A histidine on one of the target's helices, able both to form hydrogen bonds and to offer a flat ring to hydrophobic neighbours, marked the site of this nanobody. The target was a SWIM-type domain-containing protein from Lampyrinae fireflies, possibly just one domain of it. All structures and binding outcomes here were predicted by computer, and none was measured.

Target: MALVRELSFALLNDAEESYKQNGKFLEEVLQSLHDVFGEVFVKSADFLETGEVVRYETPNAIRAVLKVGNKKEVYTLFDDINFCHCGTFARVLSGEGLLTCEHVLAARLARISGRMKVNRLTDLQYVEFVSDLVDYIKE

Starting nanobody: QVQLQESGGGLVQAGGSLRLSCAASGSNFGNRIMGWYRQAPGKQREFVAISSSTFTIYAGSVKGRFTISRDNAKNTVYLQMNSLEPEDTAVYYCNVLLGAQFYWGQGTQVTVSA

Modelled complex:
């Protein structure tokens, strides 16, 4: 479990370095991502083309949350944390062999490829934003 | 609502070729991610090829022999299968990803005889 997870995230780090060098995802990188993440990769790639990944941060950029989705369905993530409230991630938590969900993966791929929008919130707006998130997570 | 119908399967001798077609009906075919998968008797369904507007990925076992292509005017995705081997015998399914759900066709049988 831990070794497979660590190798999967090492693959994402390698993909990031490759993207920095080449300005695009190389075919072999995409193939490796698909070999490791399977259908979750396919959904994440589609999500990058049809949805949005937005980073909402405080003015000093110290605190941030990510929104992955569209107006109809939006999931809140934290940077560098492998967690999501979606049904796919519930299967990760139940030990069904999944490494992550399409939203977490899409967020990482968006960061790698420069497809993440950044919106700066005032400190007050950020507090309200986080308060709504806490209520959502509880129910 | 999307419905997919595969066609073009059949019996072919080893070394031969087949071209599978997957016609989409309904709406929103566009530049969505579409793929081909296959399931041999007694095995799990396996990935064959995926096409999007920006990339194409093949399973290692078919790379160089199979080519996925699309005709958006006809809402159709194709799988050109060359140099067929008996191990390619399977039911081939196409799919499309819409709204975070996969939609599957009914499948078409490909049988490769020695």

Numbering runs sequentially along each chain, without an antibody scheme. Initially, the binder's framework and CDR2 met that histidine, His34, and CDR2 also reached target Leu30 and Glu49. CDR1 and CDR3 covered the helix bearing target Val42, Lys43 and Asp46. Each mutant was built on the incumbent, the best design so far, and compared with it.

## Mutant 1: R32Q/I33Y

With R32Q/I33Y, the complex was predicted to form less readily, and the starting design stayed. In CDR1, Arg32 had only grazed target Thr50, whereas Ile33 had rested against target Val42, Ala45 and Asp46. Tyrosine may have been too bulky there, but the mutant yielded no reliable structure to check.

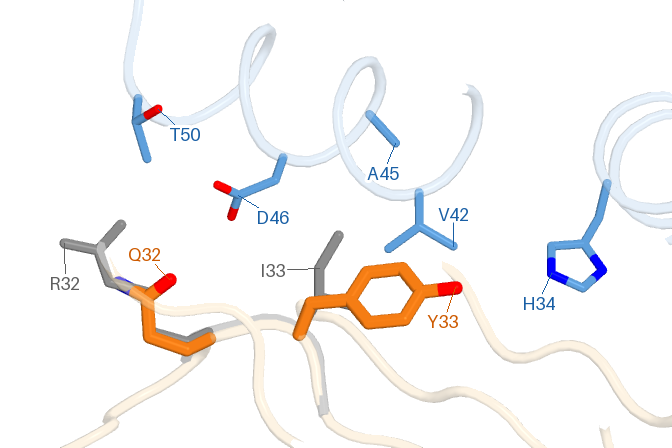
R32Q/I33Y near target Val42, Ala45, Asp46 and Thr50, with old side chains gray, new ones orange and target residues blue. Only one of the repeated predictions is pictured each time, with dashes for its possible hydrogen bonds; the discussion ignores those that don't recur across predictions.

## Mutant 2: M34V/G99D

In the M34V/G99D variant, modelled recognition of the target was better, making it the incumbent. Neither methionine nor valine at binder position 34 made a lasting contact. In CDR3, Gly99 had also lacked a partner, but Asp99 formed a salt bridge with target Lys72. That charge pair plausibly helped, although an indirect effect of Val34 remained possible.

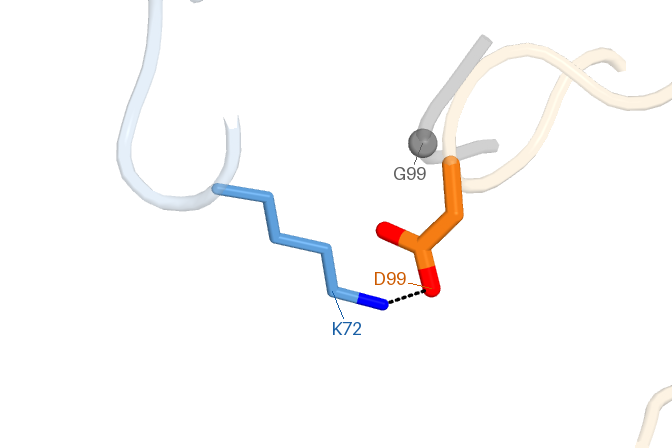
G99D beside target Lys72.

## Mutant 3: S52A/T54L/I57L

The predicted effect of S52A/T54L/I57L was stronger binding, and these CDR2 replacements were carried forward. Thr54 had hydrogen-bonded to target Glu49. Leu54 bonded to it through the backbone and lay against both it and target Leu48. Leu57 added target Gln31 to the Leu30 and His34 contacts of isoleucine, while Ala52, like serine, hardly reached Glu49.

Binder Ile33 and Ser53 also closed in on Glu49, the latter with a backbone hydrogen bond. The gain may have come from this snugger fit, since even glutamate has a nonpolar stem to cover.

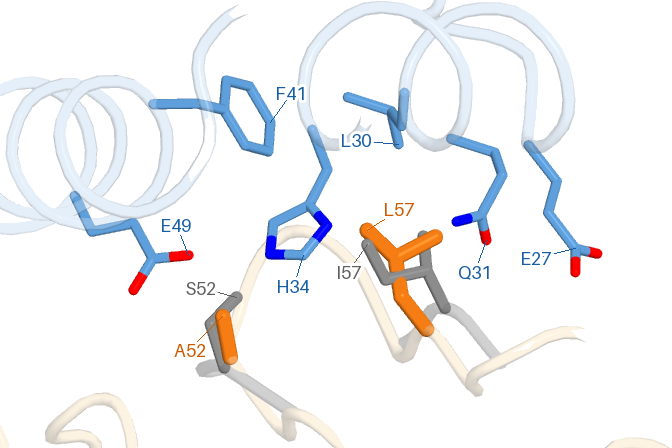
I57L and S52A with target Leu30, Gln31, His34 and Glu49.

## Mutant 4: N31G/I50L/L57Q

Compared with the incumbent, the binder carrying N31G/I50L/L57Q showed a large loss of predicted affinity and was dropped. Gly31 gave up a faint touch on target Glu49. Binder position 50 left target His34 for Val42, while Gln57 lost target Gln31 but hydrogen-bonded to His34 and the Leu30 backbone. Those bonds perhaps failed to repay the loss of hydrophobic cover around the histidine.

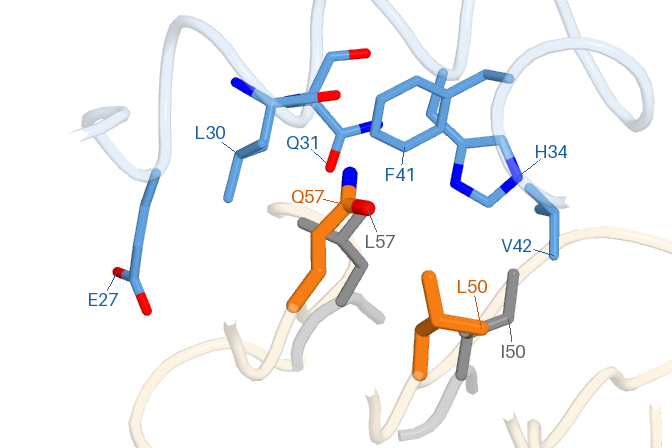
L57Q and I50L with target Leu30, Gln31, His34 and Val42.

## Mutant 5: I50H/F102L

The computed call for I50H/F102L was that binding fell sharply, so the incumbent stood. Binder Ile50 had leaned on target His34, and Phe102 in CDR3 had spanned target Glu39, Val42 and Lys43. A more polar residue at one position and a smaller one at the other may have disturbed both patches, but no trustworthy complex emerged.

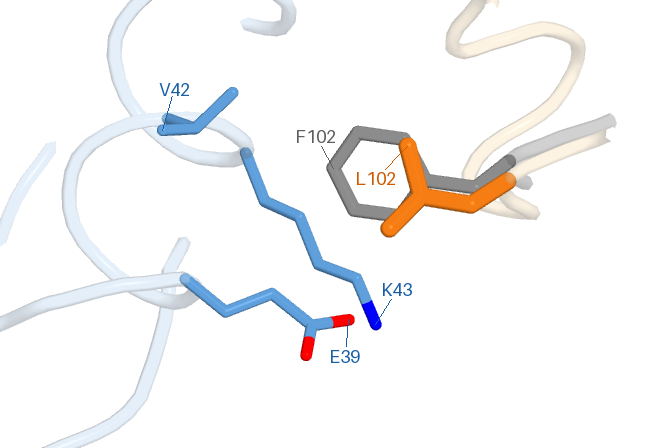
F102L near target Glu39, Val42 and Lys43.

## Mutant 6: A52S/L57Y

A52S/L57Y on the binder left predicted binding about level with the incumbent, which was retained. Ser52 hydrogen-bonded to target Glu49. Tyr57 kept target Leu30 and His34, bonded to the latter, and exchanged Gln31 for Glu27 and Phe41. Meanwhile, binder Phe55 lost its own contact with Phe41. There seemed to be room for a ring, with gains and losses roughly cancelling.

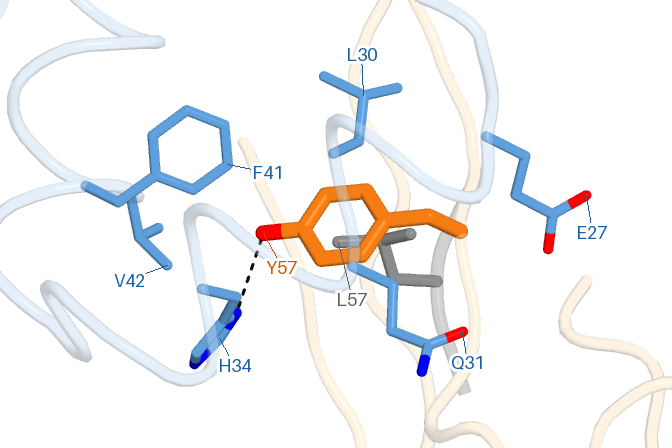
L57Y among target Glu27, Leu30, His34 and Phe41.

## Mutant 7: S53G/L97F

With S53G/L97F, the complex was expected to form much less readily, and the mutant was set aside. Gly53 nearly let go of target Glu49, as binder Ile33 lost its contact and Leu54 its backbone bond there. In CDR3, Phe97 kept target Lys43 and Asp46 but lost Val42. Glycine's flexibility and a poorly fitting ring could each have contributed.

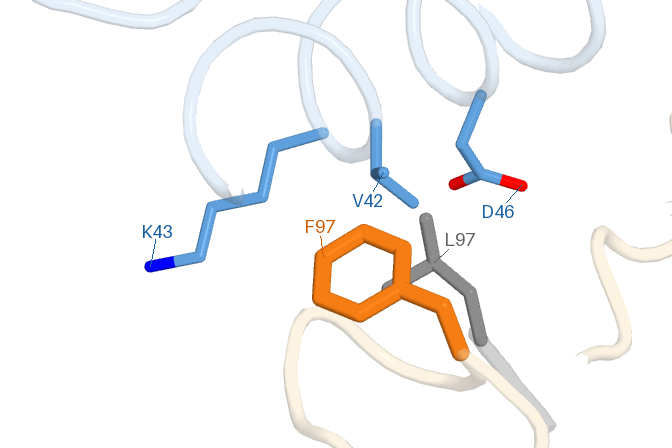
L97F beside target Val42, Lys43 and Asp46.

## Mutant 8: A52H/Y58F/D99K

In the A52H/Y58F/D99K variant, predicted recognition was far poorer, leaving the incumbent unchanged. His52 reached target Ala45 and bonded to its backbone, and Phe58 made a backbone bond to target Gln31. However, binder Ile33 and Ser53 lost their close fit against target Glu49, although Ser53 still hydrogen-bonded to it.

Lys99 found no partner and may have been repelled by target Lys72. In this comparison Asp99 had only brushed target Asn70, so its salt bridge was not a constant feature.

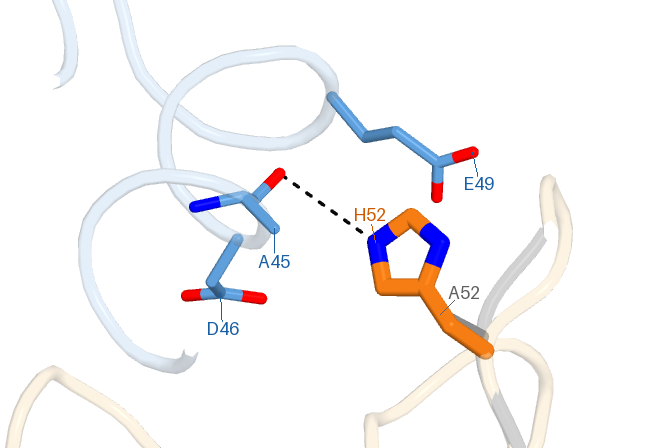
A52H with target Ala45, Asp46 and Glu49.

## Mutant 9: S53T/L97I

The expected effect of S53T/L97I was weaker binding, and neither replacement was kept. Thr53 lost serine's backbone bond to target Glu49, Ile97 lost target Lys43, and binder Ile33 slipped off Val42 and Glu49. Both new side chains branch close to the backbone, which may have spoiled the fit despite new CDR3 contacts with target Lys72 and Asp46.

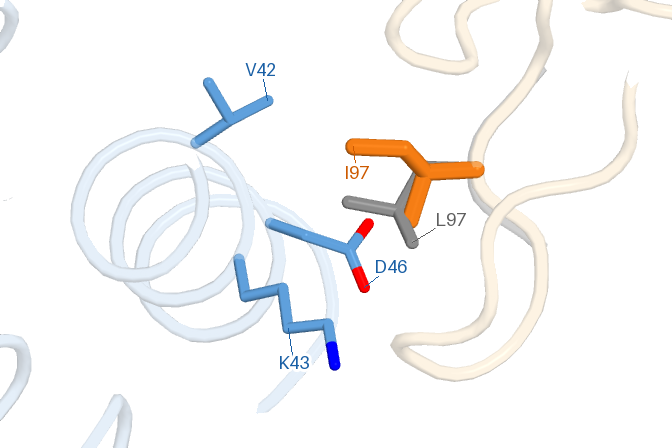
L97I beside target Val42, Lys43 and Asp46.

## Mutant 10: A52S/S53R/A100L

Against the incumbent, the binder carrying A52S/S53R/A100L lost predicted affinity and went no further. Ser52 bonded to target Glu49, and Arg53 preserved serine's contacts with it without forming a salt bridge. In CDR3, Ala100 had just skimmed target Lys43, whereas Leu100 made a backbone bond to it and reached target Phe47. These contacts did not explain the decline.

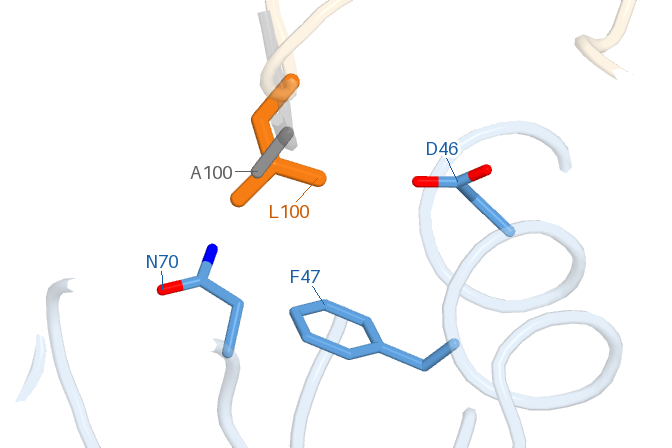
A100L near target Asp46, Phe47 and Asn70.

## Mutant 11: I33Y/F55G

For I33Y/F55G, the computed call was that binding went down, so the incumbent remained. Tyr33 held only target Val42, giving up Ala45, Asp46 and Glu49. Gly55 all but vacated the patch of target Leu30, Phe41 and Ala45, and binder Ser53 and Leu54 lost their backbone bonds to Glu49. A new salt bridge from binder Arg32 to target Asp46 apparently could not compensate.

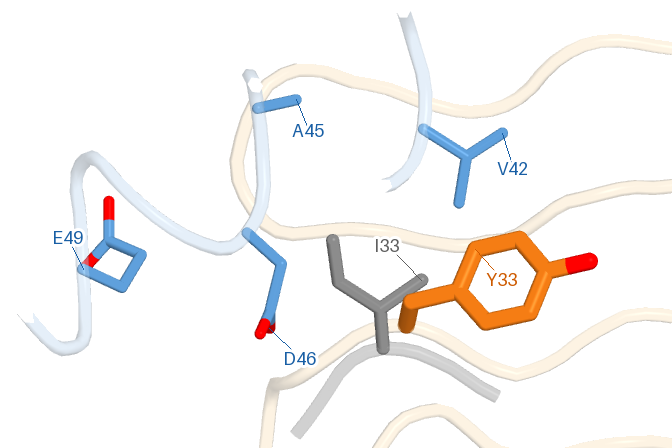
I33Y with target Val42, Ala45, Asp46 and Glu49.

## Mutant 12: L54Q/A100Q

L54Q/A100Q on the binder left modelled binding essentially flat, and the incumbent held. Gln54 surrendered leucine's hold on target Leu48 and most of that on Glu49. Gln100 reached further than alanine, lying against target Lys43 and Phe47 and hydrogen-bonding to Asp46 and the Lys43 backbone. A gain in CDR3 may have offset a loss in CDR2.

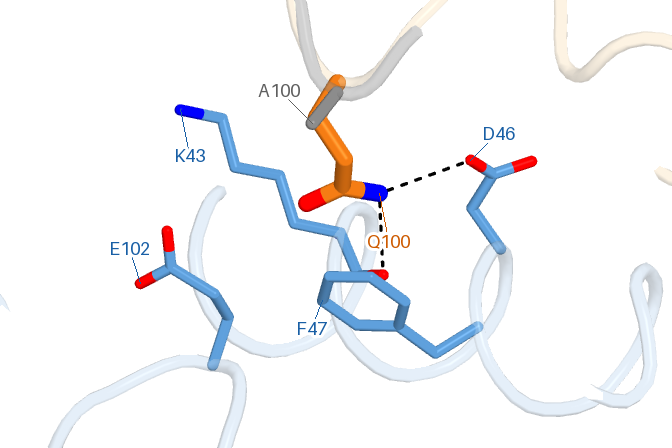
A100Q among target Lys43, Asp46, Phe47 and Glu102.

## Mutant 13: L54V/L97T/F102Y

With L54V/L97T/F102Y, the complex was predicted to form far less readily, and the mutant was discarded. Valine shortened the side chain that had met target Leu48 and Glu49. The other replacements added hydroxyls where binder Leu97 and Phe102 had covered target Val42 and Lys43. Burying polar groups can be costly, but without a dependable structure the cause stayed uncertain.

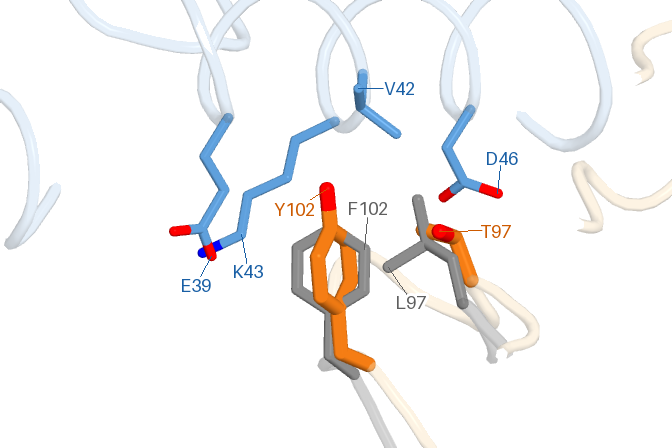
F102Y and L97T near target Glu39, Val42, Lys43 and Asp46.

## Mutant 14: S53L/A100N

In the S53L/A100N variant, computed recognition was better, and it became the incumbent. Leu53 preserved serine's backbone bond and close contact with target Glu49. Asn100 settled against target Lys43, Phe47 and Glu102, with a backbone bond to Lys43 and a hydrogen bond to Glu102. Neither leucine nor glutamine had engaged Glu102, suggesting that the shorter amide suited this spot, though Leu53 may have shared the credit.

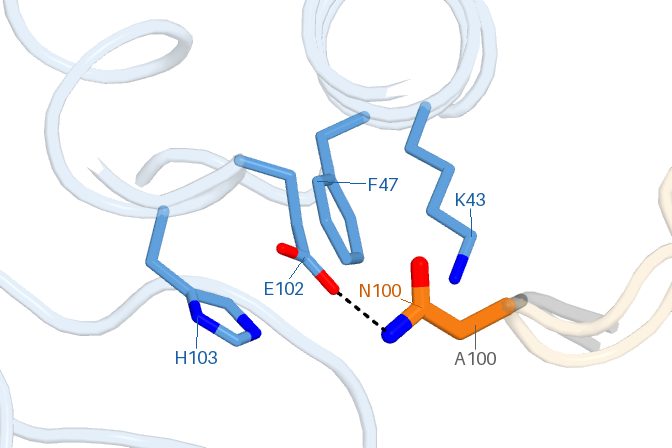
A100N among target Lys43, Phe47, Glu102 and His103.

## Mutant 15: D99F/F102K

The modelled effect of D99F/F102K was weaker binding, so the incumbent was kept. Phe99 traded the salt bridge with target Lys72 for a backbone bond to Asn70. Lys102 paired with target Glu39 but abandoned Val42 and Lys43. Binder Ile33 also lost Val42, and Asn100 its bond to target Glu102. The new charge pair seemed a poor exchange for these losses.

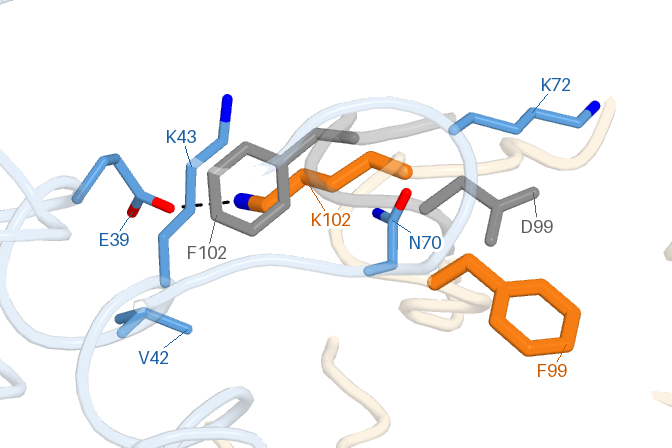
D99F/F102K with target Glu39, Val42, Lys43, Asn70 and Lys72.

## What the predictions favored

The best design was mutant 14, carrying M34V/S52A/S53L/T54L/I57L/G99D/A100N. It was predicted to bind far better than the start, with a confidently modelled interface.

Final nanobody: QVQLQESGGGLVQAGGSLRLSCAASGSNFGNRIVGWYRQAPGKQREFVAISALLFTLYAGSVKGRFTISRDNAKNTVYLQMNSLEPEDTAVYYCNVLLDNQFYWGQGTQVTVSA

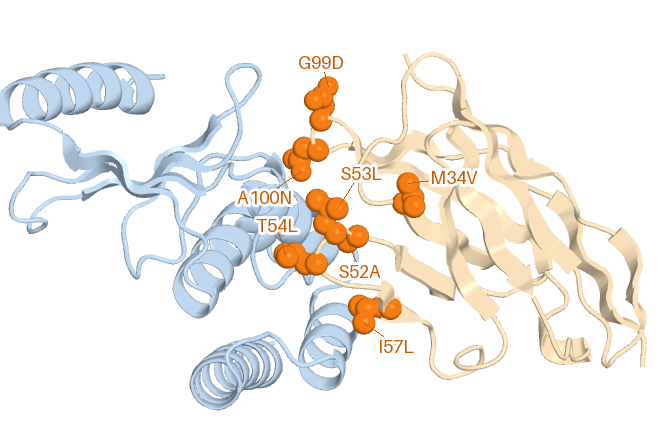
The final complex, with the target pale blue, the binder pale orange and side chains that differ from the start as orange spheres.

Because replacements always came in groups, preferences at single positions remained inferences. The predictions favored a hydrophobic core: binder Ile33, Leu97 and Phe102 around target Val42, binder Phe47, Ile50 and Leu57 around target His34, and binder Phe55 over target Leu30, Phe41 and Ala45. Tyrosine appeared tolerable at binder position 57.

At target Glu49, they favored backbone hydrogen bonds and close cover from binder Leu53 and Leu54, beside a small residue at position 52. Polar side chains fitted the rim, with binder Lys63 facing target Glu27, Asp99 near target Lys72, and Asn100 reaching target Glu102.

The predictions argued against tyrosine at binder position 33, glycine at 53 or 55, and lysine at 99. They also disfavored reshaping the side chains at binder positions 50, 97 and 102, or giving up the core's hydrophobic contacts for an extra hydrogen bond or salt bridge.